The starting design was a 75-residue minibinder, with three helices and two short strands, lying across a 4'-phosphopantetheinyl transferase domain-containing protein from Bacteroidota. A computer model supplied every structure and judged every change in binding, so nothing here was measured.

Target: MCVLKNFVQGKAISGIKEISKDLNYLYSYCDLTAVDNMLLMQSGSLARRLEILNTRALIKDCGLKLSIIYKNRKPIVENGFVSISHSDSLVAFVWNPDFEISIDIEEIGERITRIARRAFSEDELKFANDDIVKLNLLWNVKECVYKLAGIKGLEFKTQIHVFPFENIENIEAELITSEGKRNFLFHGKILKEHSLVYGSEKVKTFNRI

Starting design: MTEPELLRRLLRRFFRRFRGRDYFDRRPFRDRRGGRYRYWRYTPEDEEDDRFAERLQELLLRFTAAEVEFLARGL

Modelled complex:
Amino acid sequence: MCVLKNFVQGKAISGIKEISKDLNYLYSYCDLTAVDNMLLMQSGSLARRLEILNTRALIKDCGLKLSIIYKNRKPIVENGFVSISHSDSLVAFVWNPDFEISIDIEEIGERITRIARRAFSEDELKFANDDIVKLNLLWNVKECVYKLAGIKGLEFKTQIHVFPFENIENIEAELITSEGKRNFLFHGKILKEHSLVYGSEKVKTFNRI
Amino acid sequence: MTEPELLRRLLRRFFRRFRGRDYFDRRPFRDRRGGRYRYWRYTPEDEEDDRFAERLQELLLRFTAAEVEFLARGL
């Protein structure tokens, strides 16, 4: 069941739905490609197969026909840019024709505290002030930056800095590398006990290759 | 060797290499055995796996989903 559609401004197409467990429906509904079938056969768990199928169903529900392949473990499509995320109960995606918009969705909960000291700087922890919602949003932003960065092996704590925010609809972050700083802008949203973040690199629309 | 024979061989290699692990999951922090998150660090072996996966997908694009399912039976 669709939870939200078309929440990203501009030309982007976006959606969030609940994960259905009806495999017979999902297999009959989805227009699976050879790569999709390879993914499904490679998957070792029902949960992962449901994530794959539900994402494809959601994309179809939103009127898109995407042939998704993977380069550097990142989903790639022939026309435009796609980002995909899931929780235990939801799947989400964003497609955009002109530049990448990353998305991350997480169930809000105490799990984040188990990695907080490894993932966040002292300034970020001070800003969050033990607020679980803030911690989950910080995590969402760092995951989105990681997806956009195209750099493997980033250190979340030291290389991705999320600036303090009062309005979750405008969250700024930077990525710090030996080659300089890259800047990002994100929109955050809370729904169905989940934190959701999506956004892009500020200059990426003019520097795409 | 024919393209179907090559595809089946590459699929066998890929499935044996990962054995049901989610090769395409890029999240660096995950809940793993015992509920603990583990940081995944990208290695030269991961880079080689990525190149292999890319080559496999280039071949896969010449087949339908049904053909892939048929060729992969028993792997």

The binder's helices gathered around the target's M38, M41 and Q42. A long loop set F24 against the target's M38, L39 and Y70, then brought P28 and, on the first strand, F29 to the target's F156. From the second helix, D46 and D50 formed salt bridges with the target's R73. Each new design was compared with the best so far, which I will call the template.

Y23H, R26Y and P28S versus the template came out as a predicted tie. All three sat in the long loop. H23 lost the backbone hydrogen bond to the target's R73, but Y26 made one there and leaned on the target's Y146 and K147. S28 traded aromatic packing for a hydrogen bond to the target's E143. Gains and losses may have cancelled, and the template stayed.

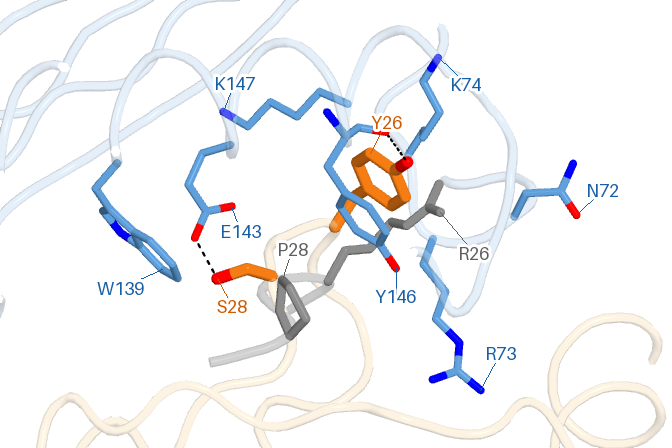
R26Y and P28S near the target's R73, E143 and Y146, with old side chains gray, new ones orange and target residues blue. Only one of the repeated predictions is pictured each time, with dashes for its possible hydrogen bonds; a bond that most other predictions lack is treated as absent in the text.

Y23L, D31R and V68I produced much looser predicted binding. In the loop, L23 kept the backbone bond to the target's R73 but lost the packing. On the first strand, R31 brought a positive charge near that same arginine, a plausible source of repulsion. I68 still touched the target's A34, although its third-helix neighbor A65 lost its hold on the target's T33 and N37.

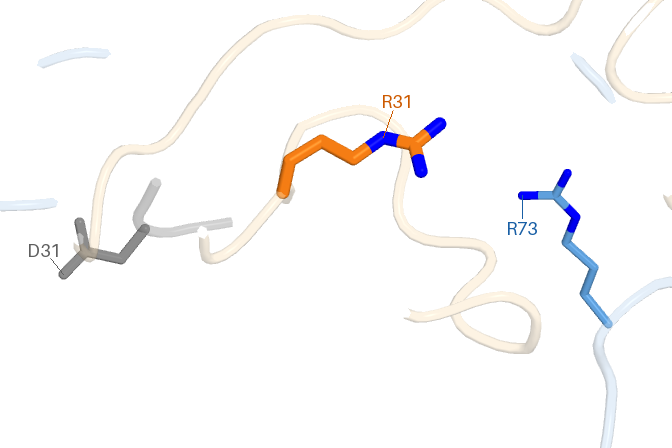
D31R beside the target's R73, with the old binder laid onto the new pose.

Following F24L, Y39M and L60N, the modelled complex was far less stable. No reliable pose emerged, so we can only ask what was removed. F24 in the loop and L60 on the second helix had both covered the target's M38, and Y39, on the second strand, had hydrogen-bonded to the backbone of the target's L154. Polar asparagine seemed ill suited to a greasy patch, but the substitutions were not separated.

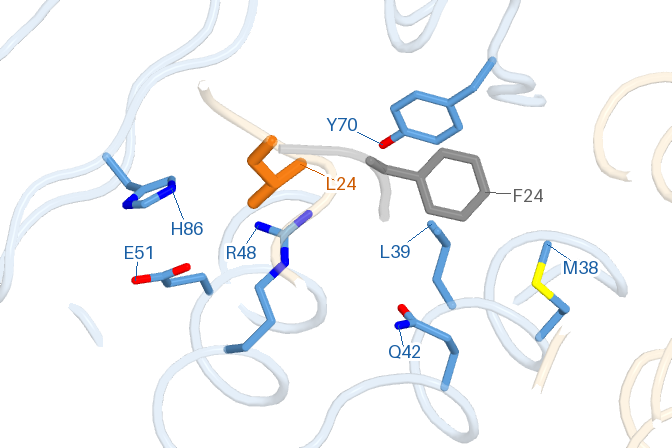
F24L laid onto the earlier pose, near the target's M38, L39 and Y70.

The design with D22E, R27L and E58R looked like a better binder in the model, and became the template. Loop residue 27 gave up salt bridges to the target's E106 and E143 to pack against its Y146 and K147, while the binder's R30 took over E106. E22 lost the bridge to the target's R48, and position 58, on the second helix, made no lasting contact either way. The rearranged loop may have fitted better.

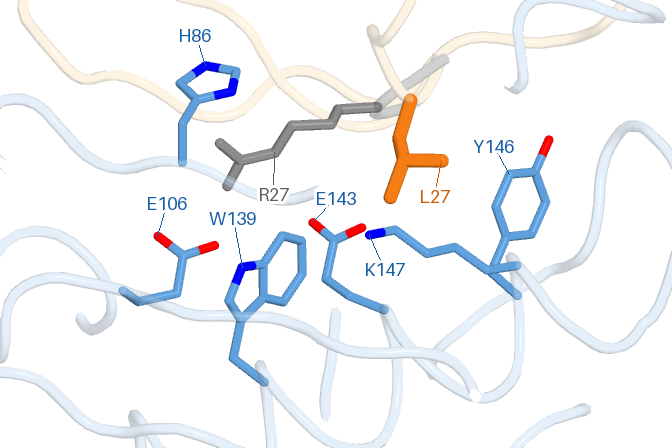
R27L among the target's E106, E143, Y146 and K147.

E22D, R26Q and E67D were expected to improve binding, and were carried forward. R26 had paired with the target's E51 and hydrogen-bonded to its H86, but also sat near its positive R48. Neutral Q26 rested on the target's R73 instead, perhaps relieving repulsion. Neither position 22 in the loop nor 67 on the third helix held a steady contact before or after.

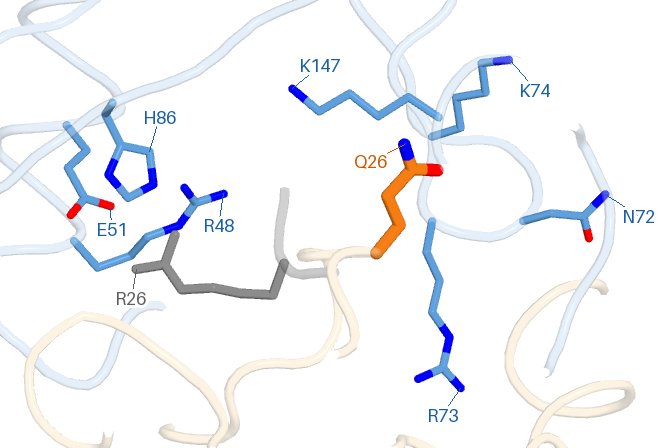
R26Q with the target's R48, E51, R73 and H86.

In silico, the affinity of the design carrying F15Y, Y37W, E54P and A65L fell far below the template's, with no dependable pose. F15, on the first helix, had touched the target's M41 and Q42, and Y37, on the second strand, its I115. E54 had lain against the target's K71, and A65 against its L32 and N37. Three side chains grew, and proline removed a backbone hydrogen donor from the second helix, so crowding and distortion were both possible.

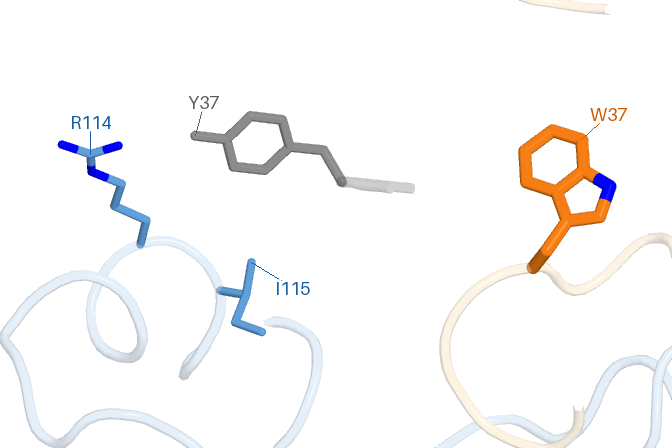
Y37W laid onto the earlier pose, beside the target's R114 and I115.

For F24L, Y39F and R58E against the template, the prediction was a draw, so none was kept. L24 held the target's Y70 and exchanged its L39 for R48. F39 settled on the target's R118, A119 and F156, while E58 let go of its I69. Leucine at 24 could evidently be accommodated in this company, making it a less likely sole cause of the earlier collapse.

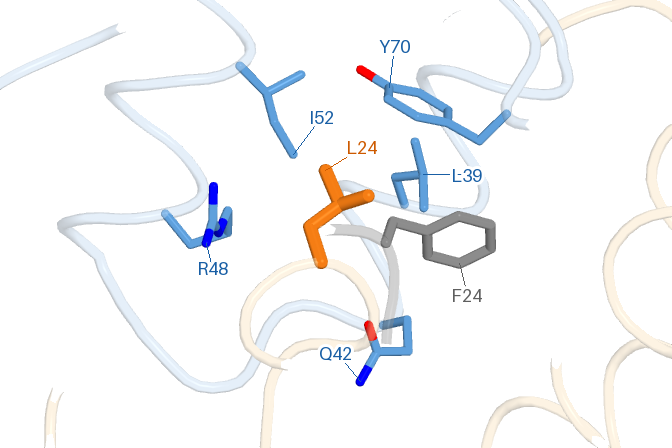
F24L near the target's L39, R48 and Y70.

M1E, L7A and Y23P gave tighter computed binding, and this design became the template. Positions 1 and 7, at the binder's amino end, had no steady target contact. P23 only brushed the target's Q42 and R73, while neighboring F24 took over the packing on R73. Proline may have stiffened the loop usefully, but several other contacts disappeared, and the interface did not explain the gain.

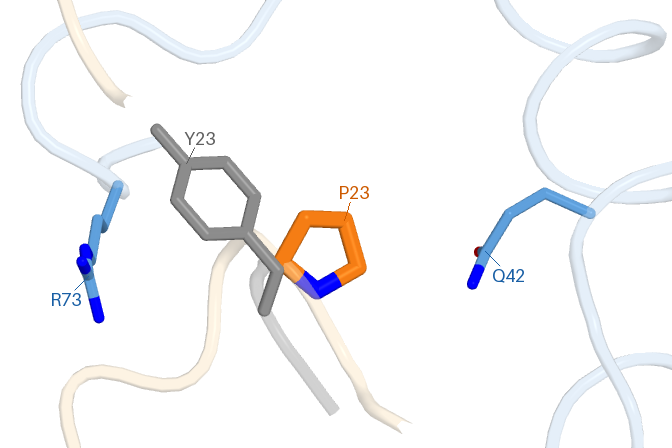
Y23P with the target's Q42 and R73.

After L10M, D31P and W40Y, the complex was predicted to be about equally stable, and the template stood. Position 10, on the first helix, stayed clear of the target. P31 gave up a salt bridge to the target's R114, while Y40, in the loop after the second strand, kept tryptophan's packing on the target's R73 and added a hydrogen bond. One polar contact may have paid for the other.

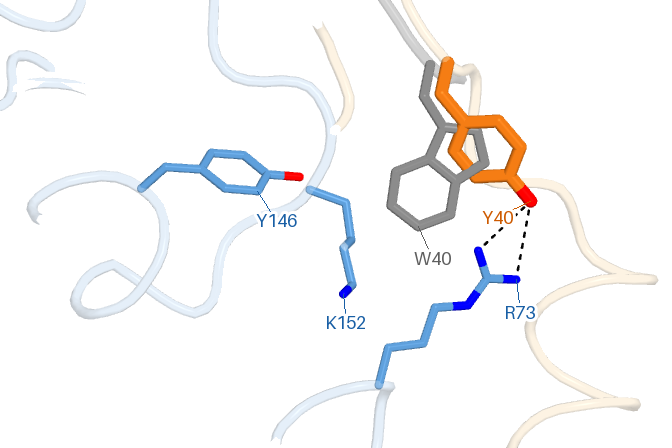
W40Y near the target's R73, Y146 and K152.

The Y39W, L60D, F63W and A65L design looked like a much worse binder computationally, and found no convincing pose. Y39 had packed on the target's E155, and F63, between the last two helices, had grazed its A34. Aspartate at 60 put a charge where leucine had covered the target's M38, which would be costly to bury. Both designs with a polar residue at 60 had now lost their pose, as had both with leucine at 65, always alongside other substitutions.

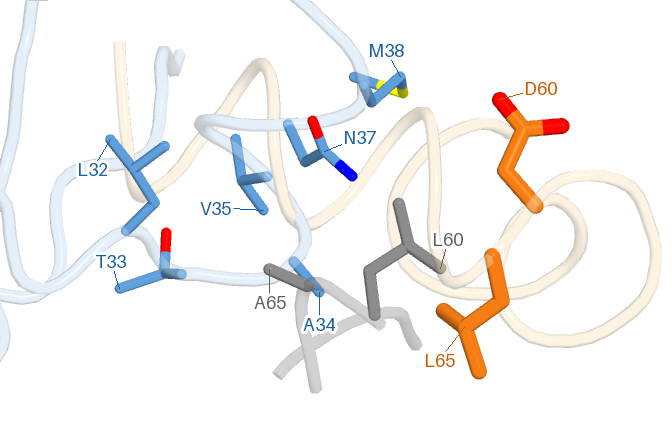
A65L and L60D laid onto the earlier pose, near the target's L32, N37 and M38.

D22E, P28I and T64I, all in loops, were expected to weaken binding severely, and again the pose was unresolved. D22 had only skimmed the target's R48, and T64 its A34, whereas P28 had nestled against its Y146 and F156. Glutamate at 22 had been tolerated before, which shifted suspicion to the isoleucines. Since serine had also been tolerated at 28, branched bulk there was a likelier problem than simply losing proline.

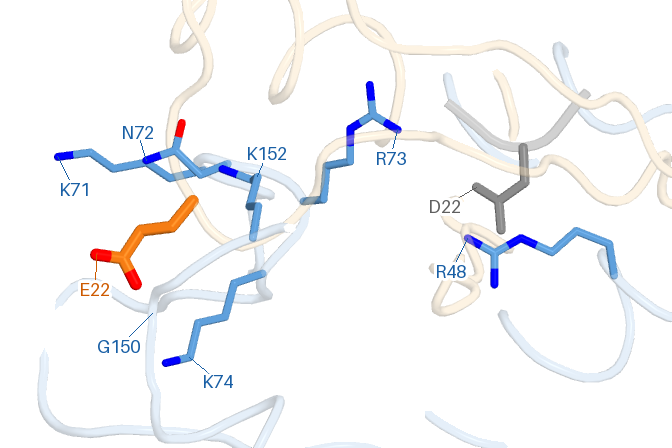
D22E laid onto the earlier pose, near the target's R48 and R73.

With L27R, D31P, W40Y and F70R, affinity in silico improved over the template, and all four were kept. R27 left the target's E143, which the binder's P28 picked up. P31 lost the bridge to the target's R114, Y40 only grazed its R73, and position 70, on the third helix, made no steady contact before or after. D31P and W40Y had tied when accompanied by L10M, so the new arginines may have mattered, although their contacts did not show why.

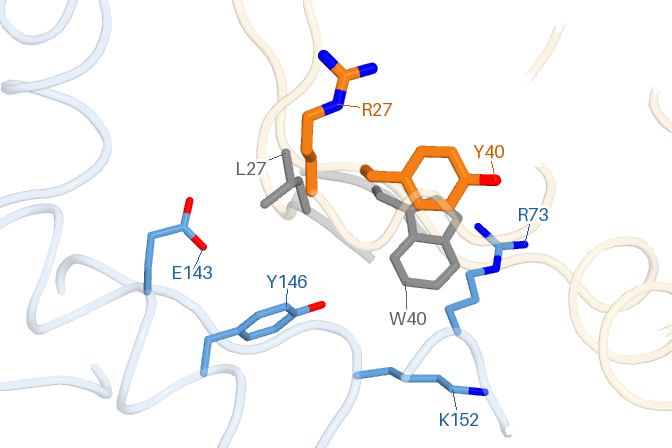
W40Y and L27R with the target's R73, E143, Y146 and K152.

D46R, E54R and L56I versus the template gave a large predicted advantage to the template. All lay on the second helix. I56 still covered the target's M38, and R54 kept its K71 and added a hydrogen bond to its N72. R46, however, turned a salt bridge with the target's R73 into a meeting of positive charges, and the binder's F24 and D25 lost that arginine too. This reversal was the likeliest cause.

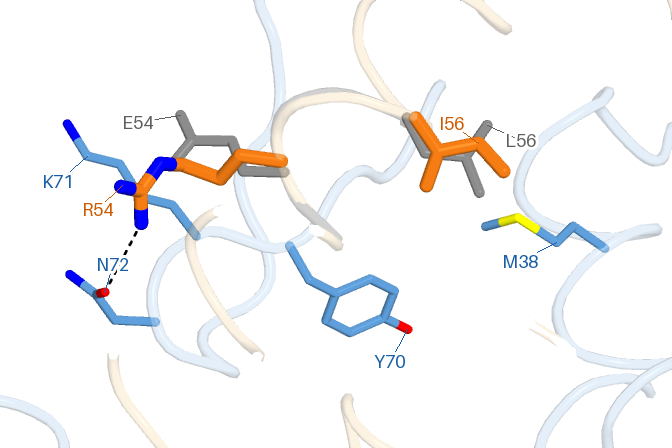
E54R and L56I near the target's M38, K71 and N72.

D22N, P23L, D50M and E69D produced looser binding in the model. N22 and L23 made backbone bonds to the target's R73, but surrendered a salt bridge to its R48 and packing on its Q42, respectively. M50 touched the target's R73 without offering a countercharge. On the third helix, D69 gained a hydrogen bond to the target's N37, apparently too little to offset two lost salt bridges.

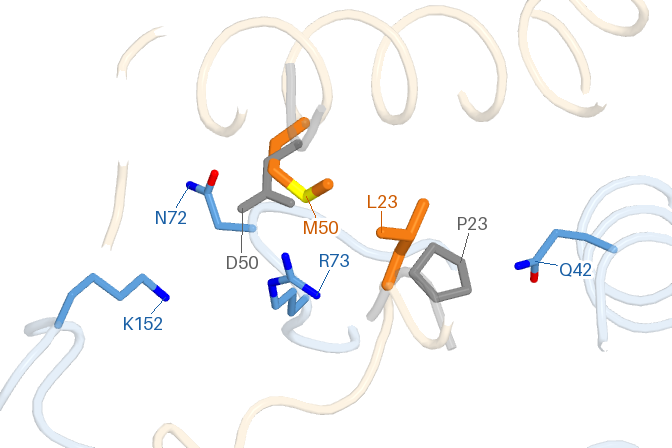
D50M and P23L with the target's Q42, N72 and R73.

Following Q26R, Y39P and Y40W, the computed complex was about as stable as before, and the template remained. R26 kept the target's R73 and reached its Y146 and K147, while W40 packed more fully on R73. P39 lost tyrosine's hydrogen bonds to the backbone of the target's R118 and F156, along with its packing. Gains in the loops may have covered that loss.

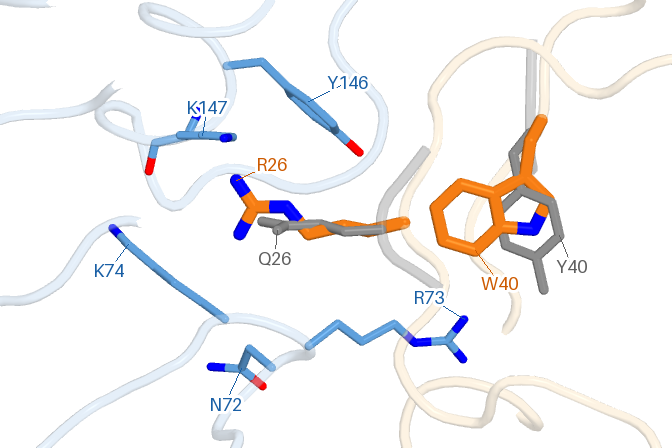
Q26R and Y40W near the target's R73, Y146 and K147.

The F15K, R19L and R58W design looked, by prediction, like a worse binder. F15 had packed against the target's M41 and Q42, whereas charged K15 hardly reached Q42. L19, in the loop, gained only a glancing touch there, and the binder's R21 and P23 lost that glutamine. W58 stayed on the target's I69 and removed a like charge near its K71, so the loosening around Q42 seemed the better explanation.

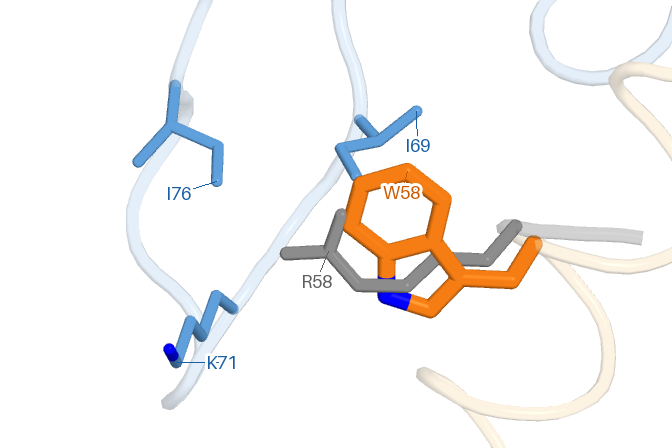
R58W beside the target's I69, K71 and I76.

F24L, R38K and A65R were expected to weaken binding. L24 kept the target's L39 and Y70 but lost its R73, as did the binder's D25. K38, on the second strand, dropped a faint contact with the target's R118. R65 preserved alanine's contacts with the target's L32 and N37, so a larger residue could fit there. Phenylalanine's reach to R73 may have mattered more in this template than when F24L was part of a tie.

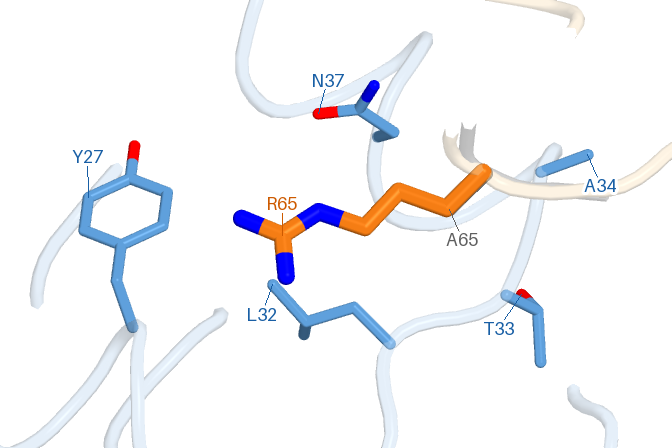
A65R near the target's L32, A34 and N37.

The best design overall was the template established by L27R, D31P, W40Y and F70R, predicted to bind far better than the start and with a confidently modelled interface. Its net substitutions were M1E, L7A, Y23P, R26Q, D31P, W40Y, E58R, E67D and F70R.

Final design: ETEPELARRLLRRFFRRFRGRDPFDQRPFRPRRGGRYRYYRYTPEDEEDDRFAERLQRLLLRFTAADVERLARGL

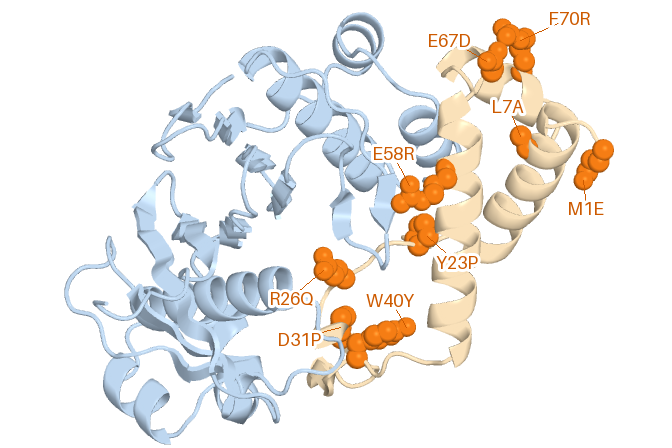
The final complex, with the target pale blue, the binder pale orange and side chains that differ from the start as orange spheres.

So what did this target want? Substitutions always came in groups, so each preference is an inference. The predictions favored nonpolar cover for the target's M38 and M41, supplied by the binder's L11, F14, F15, L56, L60, V68 and A72. They favored acids at binder positions 46 and 50 facing the target's R73, with F24 alongside, and D22 paired with the target's R48. The target's aromatic W139, Y146 and F156 suited a compact P28 and an aromatic F29. The binder's Q57 and A65 held hydrogen bonds to the target's Y70 backbone and N37 throughout the start and finish, while binder positions 26, 39 and 40 allowed some variety.

The predictions argued against arginine at binder positions 31 or 46 near the target's R73, polar residues at 60, lysine at 15, leucine at 65, isoleucine at 28 and proline within the second helix.